# Side-chain substitutions in a minibinder against a head-tail joining protein

A phenylalanine at the end of a short helix is the landmark of this site on the head-tail joining protein of Candidatus Desulfatibia profunda. Near it lie a loop bearing further phenylalanines and a sheet with both aliphatic and acidic side chains. The binder is a helical minibinder of 65 residues. All structures and binding effects described here come from calculation rather than experiment.

Target sequence: MTFSSQLTTDLAVFFNTDEFAETVIYTATGGIAASITAIVTREGEGQEPYVRGIFTATALVLVKKSEVATPRHGDIYAFDSQTWEHDPGRGVVYEDAQLYEVALRRVD

Starting binder sequence: SKEELKRTLSRPMLMIAKKLVERGEGVSEELADRYMRIFIENFGLTEEEAAEIVRKAIRFVEEAQ

The predicted pose of the binder on its target:
């Protein structure tokens, strides 16, 4: 049993949908939709000082590498009855051996 | 390594803190105690190491409120 393997198992305590994690439908670019668990932080609708009249909600999603192996532009996340895409400008904002944190923007 | 472990555990704790801010909530004593126990019992952190992570989350929530 490796440190990485034990850590993956123990992280399940955080990805419990009864508390802070949510079920999200993740579709990798060119792939098939799959149910994952993620911790989602909703940042609200962006107000861009340079671009009037363009408002879209943004979010951060913390995901396990076991469920989202290669986050990239074109990936789709479904939650809140809406479609969110991997933000091409921000993308992956955090990574370690177990986790990605990905910036999303809502597709309107 | 212990440094990698602390980094990995700090991230979901920070996301949870952000989620509490979204909900207009604070870090309750019960919630803090629960995550202290998880870090110590499930992940083998010392009390001092666990407190470092939990206090960072408390500070984040307090500063955002």
């Amino acid at each position: 049993m490796t440190f990485s393997s034990q850590l993956t198992t123990d992280l399940a305590v955080f990805f419990n949908t009864d508390e802070f994690a949510e079920t999200v439908i993740y579709t990798a670019t060119g792939g098939i939709a799959a149910s994952i668990t993620a911790i989602v932080t909703r940042e609200g609708e962006g107000q861009e000082p340079y671009v009037r009249g363009i408002f879209t909600a943004t979010a951060l999603v913390l995901v396990k590498k076991s469920e989202v192996a290669t986050p990239r532009h074109g990936d789709i996340y479904a939650f809140d009855s809406q479609t969110w895409e991997h933000d091409p400008g921000r993308g992956v904002v955090y990574e370690d051996a177990q986790l990605y944190e990905v910036a999303l923007r809502r597709v309107d | 390594s212990k440094e990698e472990l602390k980094r990995t555990l700090s991230r979901p704790m920070l996301m949870i803190a952000k989620k509490l801010v979204e909900r207009g909530e604070g870090v309750s004593e019960e919630l803090a105690d629960r995550y202290m126990r998880i870090f110590i019992e499930n992940f083998g952190l010392t009390e001092e190491e666990a407190a470092e992570i939990v206090r960072k989350a408390i500070r984040f929530v307090e500063e955002a409120q």

That landmark, target Phe14, meets Leu9 and Pro12 from the binder's first helix and Tyr35, Phe39 and Phe43 from its second. Target Phe20 is surrounded by binder Ile16, Lys19, Leu20, Arg23 and Leu31, while target Glu101 forms salt bridges with binder Arg11 and Lys18. Each candidate carries substitutions in the binder and is compared with the parent, the best design up to that point.

1. I16Y is predicted to impair binding severely. Binder Ile16, in the first helix, rests against target Phe20, but the tyrosine variant cannot be placed on the target with confidence. The larger ring may be hard to accommodate, although no reliable structure shows this. The starting design remains the parent.

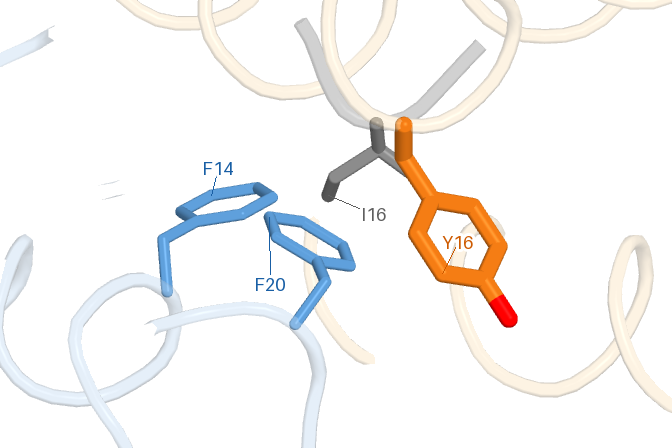
I16Y beside target Phe14 and Phe20, with the old side chain gray, the new one orange and target residues blue. The close-ups each come from a single predicted structure, whose polar contacts are dashed; the text counts only contacts that most of the models share.

2. I16Y+L20I+E22Q is far inferior by the score. In the parent, binder Ile16 and Leu20 touch target Phe20, and binder Glu22 hydrogen-bonds to the backbone of target Arg42. The candidate has no dependable bound structure. Since I16Y alone has a similar effect, little can be learned about its companions.

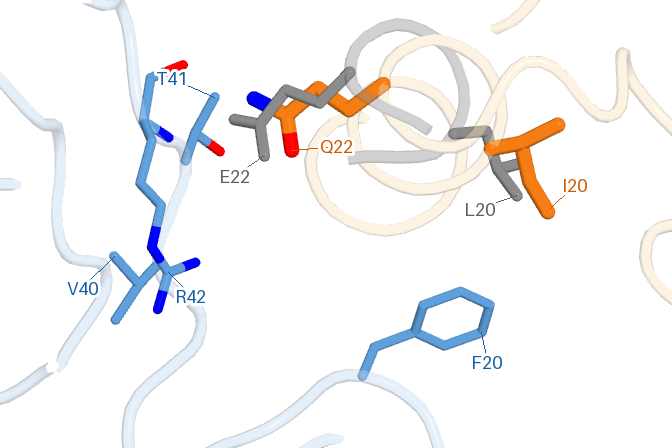
E22Q and L20I overlaid on the parent's pose, near target Phe20, Val40, Thr41 and Arg42.

3. R11H+P12I+I16Y leaves predicted binding essentially unchanged, so the parent stays. Binder His11 trades arginine's salt bridge with target Glu101 for a hydrogen bond. Binder Ile12 touches target Phe14 and Leu99, and binder Tyr16 hydrogen-bonds to the Phe14 backbone. One or both of the other substitutions apparently offset the cost of the tyrosine.

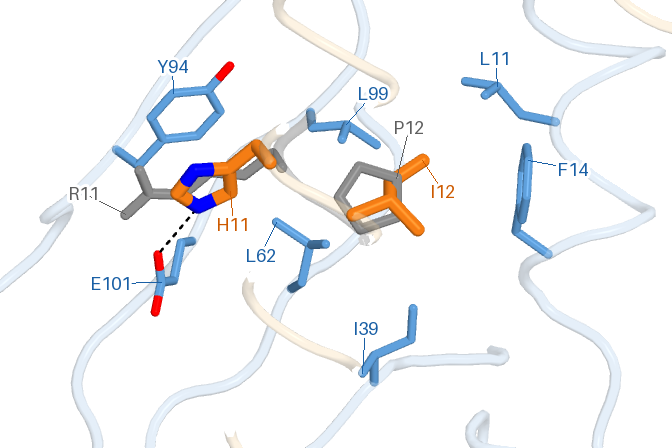
P12I and R11H with target Phe14, Leu62, Tyr94, Leu99 and Glu101.

4. With L20D+R23F+L31Y, the design is greatly inferior by the score, and its placement is uncertain. All three original side chains touch target Phe20. A carboxylate beside that ring and two new bulky aromatics could each disturb the cluster, but their effects cannot be separated.

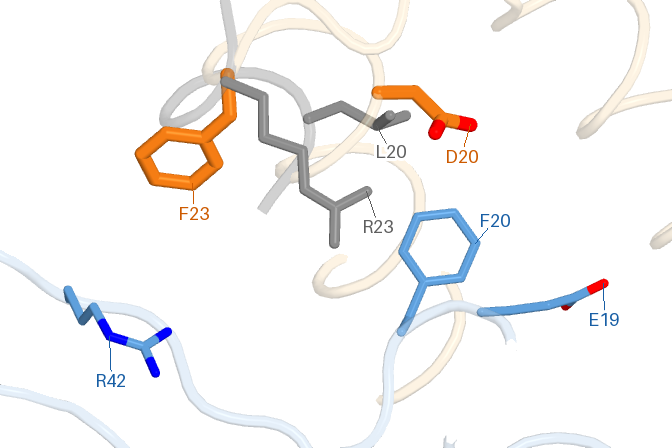
R23F and L20D superimposed on the parent's pose, beside target Glu19, Phe20 and Arg42.

5. M15T is predicted to impair binding. Binder Met15 stretches from the first helix across target Ile39, Leu60, Val61, Leu62 and Glu101. Threonine retains only Ile39 and Leu62, and the salt bridge from binder Lys18 to Glu101 also disappears. A short side chain seems unable to span this part of the sheet.

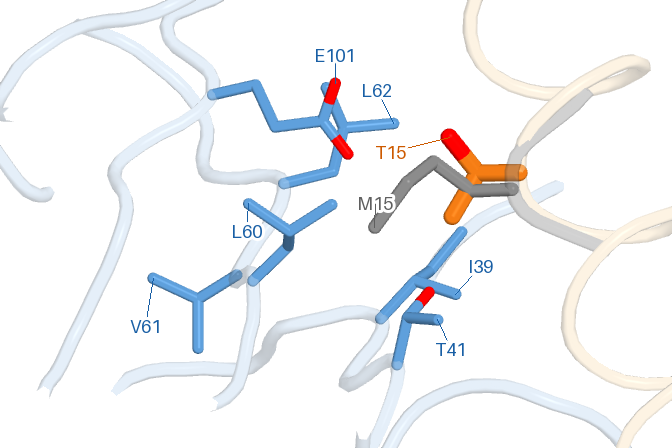
M15T facing target Ile39, Thr41, Leu60, Val61, Leu62 and Glu101.

6. P12I alone is far superior by the score and becomes the parent. Binder Pro12 touches target Phe14 and Leu62; isoleucine keeps Phe14 and exchanges Leu62 for Leu99, while binder Ile38 now reaches Phe14 too. The branched side chain plausibly fits this hydrophobic patch better, and replacing proline restores a backbone amide that may steady the first helix. This gain probably explains the compensation in candidate 3.

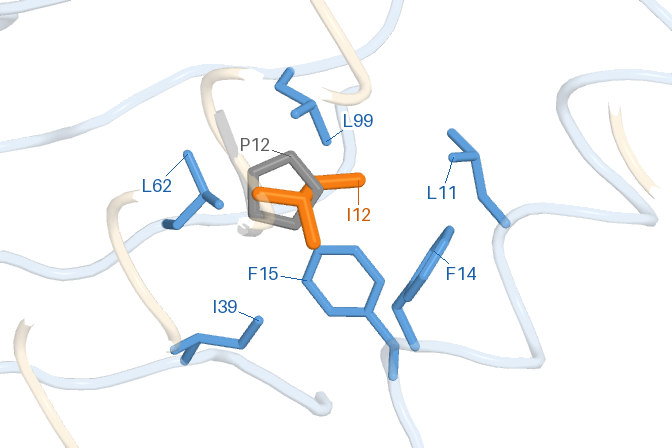
P12I among target Leu11, Phe14, Phe15, Ile39, Leu62 and Leu99.

7. L9F+K18L+R23K is inferior to the new parent by the score. Binder Phe9 and Leu18 keep their predecessors' partners, target Phe14 and Thr41 respectively. Binder Lys23, however, loses arginine's contact with target Phe20 and its hydrogen bond to the backbone of target Glu19. That loss is a plausible cause, though it is not isolated.

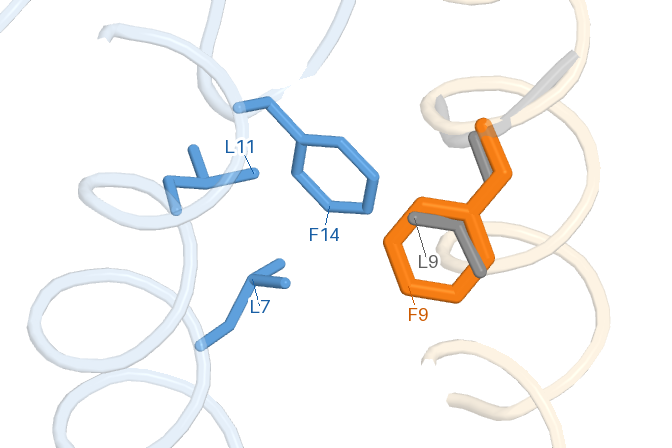
L9F near target Leu7, Leu11 and Phe14.

8. R7K+M15K+N42R is predicted to improve binding, and all three substitutions are carried forward. Binder Lys15 retains methionine's contacts with target Ile39 and Leu62, adding a salt bridge to target Glu101 and hydrogen bonds to target Thr41 and the Leu60 backbone. A long hydrocarbon stem with a charged tip suits such a mixed surface. Binder Lys7 settles against target Tyr94 and Asp96, and binder Arg42 against target Val13, where their predecessors make only glancing contact. The credit belongs to the set.

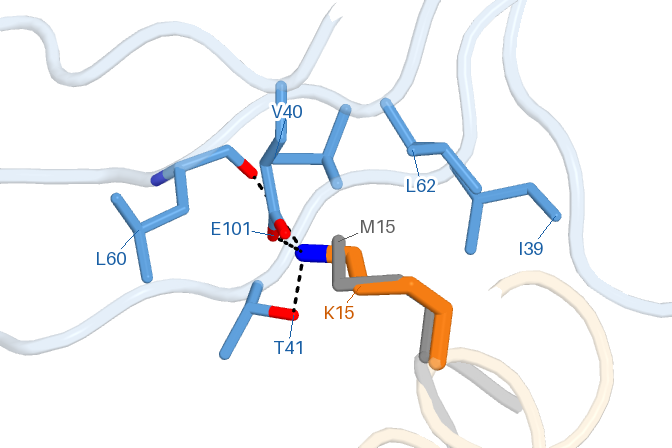
M15K with target Ile39, Val40, Thr41, Leu60, Leu62 and Glu101.

9. F39L is level with the parent by the score and is not adopted. In the binder's second helix, leucine only grazes target Phe14, which the original ring contacts directly. Binder Met13 now touches Phe14, perhaps making up the difference.

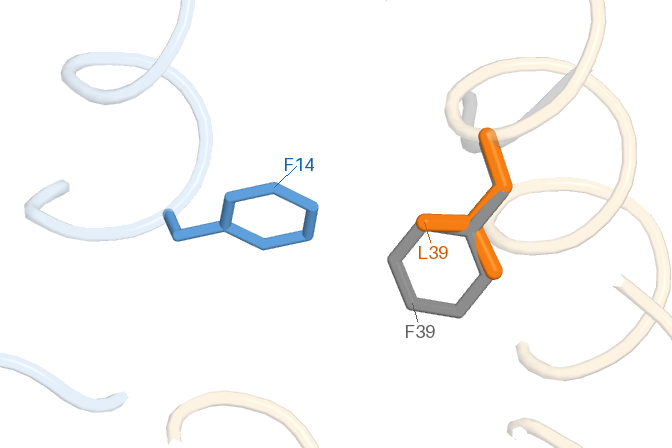
F39L beside target Phe14.

10. I16Y, applied to the current parent, is predicted to impair binding greatly. Binder Tyr16 keeps isoleucine's contact with target Phe20, adds target Phe14, Glu19 and Ile39, and hydrogen-bonds to the Phe14 backbone. Meanwhile binder Lys19 loses Ile39, and binder Glu22 loses target Thr41. The ring may gain its contacts by displacing its neighbours; a more extensive set of contacts need not mean a better fit.

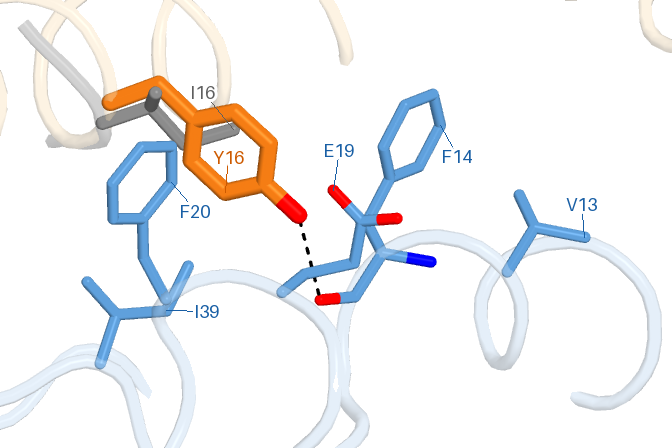
I16Y among target Val13, Phe14, Glu19, Phe20 and Ile39.

11. R11H+I16Y+I58R is much inferior by the score. Binder His11 again replaces the salt bridge to target Glu101 with a hydrogen bond, and binder Tyr16 lies against target Phe14, Phe20 and Ile39. Position 58, in the binder's third helix, has no steady target partner before or after. The tyrosine could account for the decline, and histidine evidently does not rescue it.

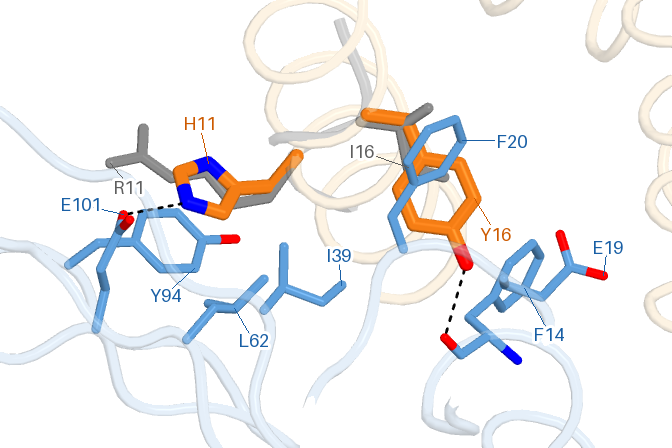
R11H and I16Y with target Phe14, Phe20, Ile39, Tyr94 and Glu101.

12. E4R+K7E+L20I is predicted to impair binding. Binder Glu7 largely withdraws from target Tyr94 and Asp96, as might be expected of an acid facing an aspartate. Binder Arg4 finds no lasting partner, while binder Ile20 keeps the contact with target Phe20. The charge reversal at position 7 is a likely but unproven contributor.

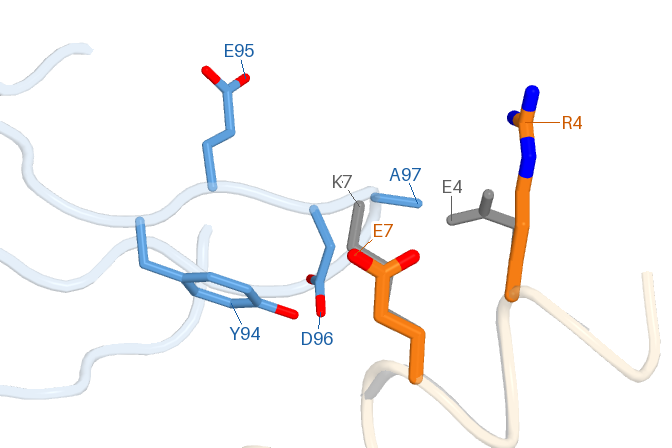
K7E and E4R near target Tyr94, Glu95, Asp96 and Ala97.

13. By the score, I12W+K15H+R23N is inferior to the parent. Binder Trp12 extends to target Phe15, Asp18, Ile39 and Leu62, but the binder's second helix loses contacts with target Val13 and Phe14, which suggests crowding. Binder His15 offers target Glu101 a hydrogen bond in place of a salt bridge, and binder Asn23 no longer reaches target Glu19 or Phe20. Any of these could contribute.

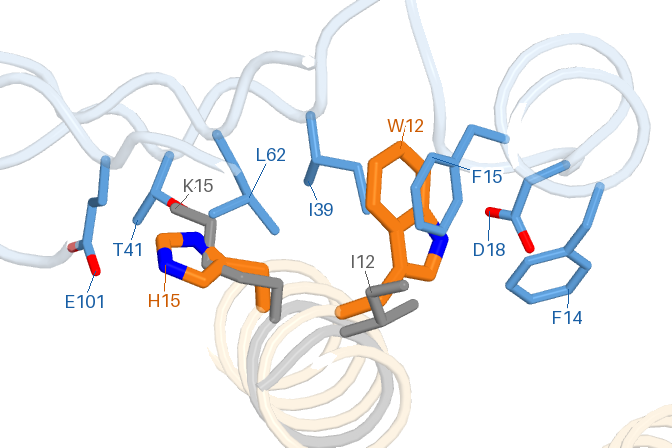
K15H and I12W with target Phe14, Phe15, Asp18, Ile39, Leu62 and Glu101.

14. L20Y+R23M+R34K is predicted to impair binding substantially. Binder Tyr20 and Met23 still touch target Phe20, and binder Lys34 preserves the salt bridge with target Glu19. The hydrogen bond from position 23 to the Glu19 backbone is lost, and binder Lys15 and Lys19 leave target Ile39. These modest changes do not fully explain so large a decline.

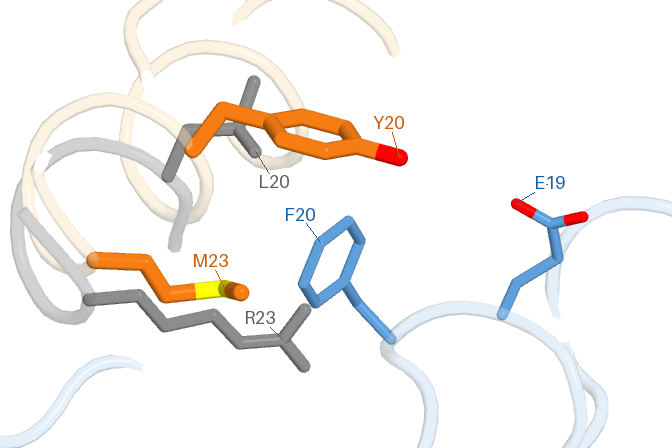
R23M and L20Y beside target Glu19 and Phe20.

15. For R11Q+E22Q+I40M, the design is inferior by the score. Binder Gln11 stays against target Tyr94 but cannot form a salt bridge with target Glu101. Binder Gln22 keeps the hydrogen bond to the target Arg42 backbone while losing target Thr41, and binder position 40 remains outside the interface. The missing charge pair is one reasonable explanation.

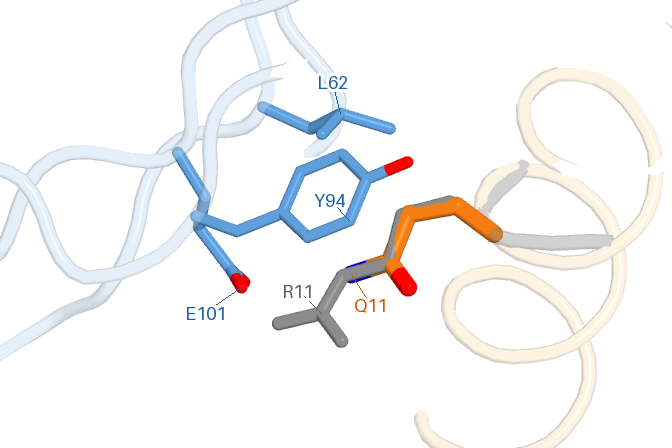
R11Q with target Leu62, Tyr94 and Glu101.

16. R59K has no appreciable effect on predicted binding, and the parent is retained. Neither side chain engages the target from this position in the binder's third helix, and the positive charge is conserved.

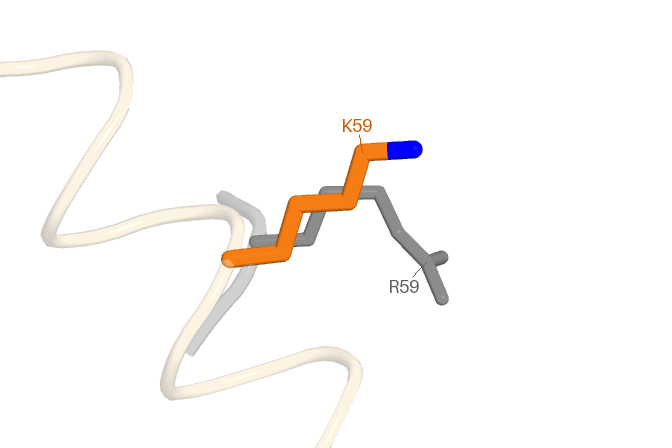
R59K, with no target residue near enough to be drawn.

17. K15E+E22Y+L31I is far inferior by the score. Binder Glu15 still hydrogen-bonds to target Thr41, but now sets a negative charge beside target Glu101, probably turning attraction into repulsion. Binder Tyr22 gives up the hydrogen bond to the target Arg42 backbone, and binder Ile31 loses target Phe20, so the penalty may be shared.

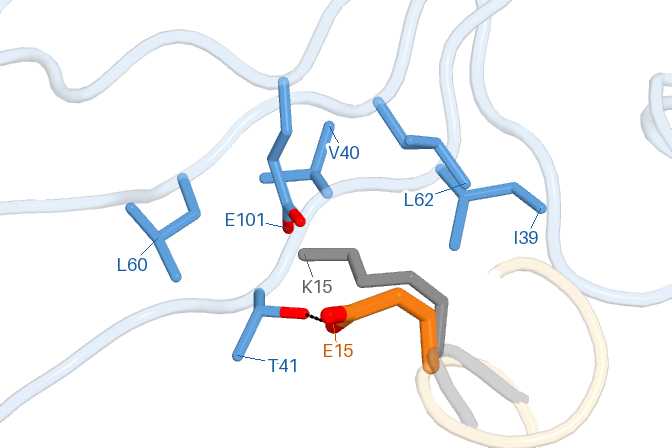
K15E facing target Ile39, Val40, Thr41, Leu60, Leu62 and Glu101.

18. R42I is comparable to the parent by the score and is not kept. Binder Ile42 touches target Asp10 instead of target Val13, so this second-helix position does not appear to need a charge. Binder Lys15 loses its hydrogen bond to the target Leu60 backbone, as it does in candidate 9, suggesting that this bond is dispensable.

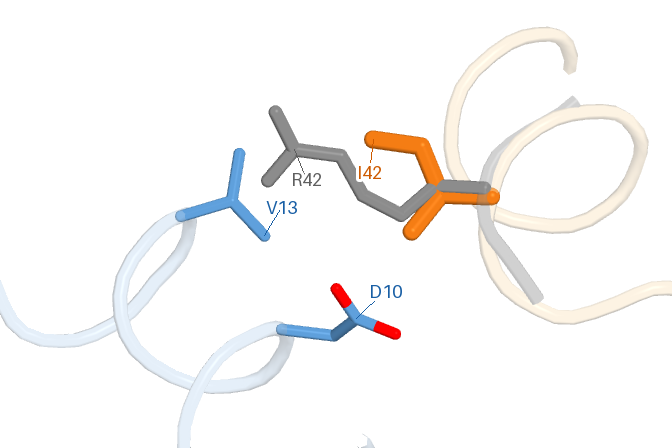
R42I near target Asp10 and Val13.

The best design overall is candidate 8, which carries R7K+P12I+M15K+N42R. It is far superior to the starting design by the score, and its interface is modelled with confidence.

Final binder sequence: SKEELKKTLSRIMLKIAKKLVERGEGVSEELADRYMRIFIERFGLTEEEAAEIVRKAIRFVEEAQ

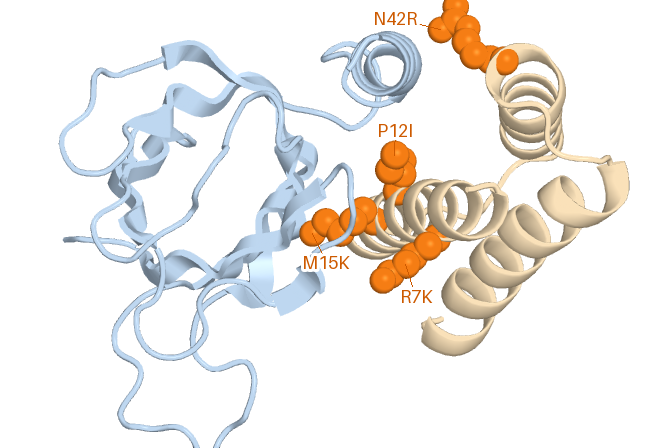
The final complex, with the target pale blue, the binder pale orange and side chains that differ from the start as orange spheres.

The predictions favor a binder that covers both target phenylalanines, Phe14 and Phe20, with side chains of suitable size. The clearest single gain is isoleucine at binder position 12, against target Phe14 and Leu99, with binder Leu9, Tyr35, Ile38 and Phe43 completing the cover of Phe14. Around target Phe20, the preferred binder residues are Ile16, Leu20, Arg23 and Leu31, although the last three are varied only in combinations.

Toward the sheet, the predictions favor long, positively charged side chains: binder Arg11 and Lys15 for target Glu101, and binder Lys7 near target Tyr94 and Asp96. This evidence also comes from combined substitutions. Binder positions 39, 42 and 59 tolerate the single replacements tried.

The main features to avoid in the binder are proline at position 12, tyrosine at 16 and a short side chain such as threonine at 15. Less certainly, the predictions also disfavor acids at 7 and 15, tryptophan at 12 and added aromatic bulk around target Phe20.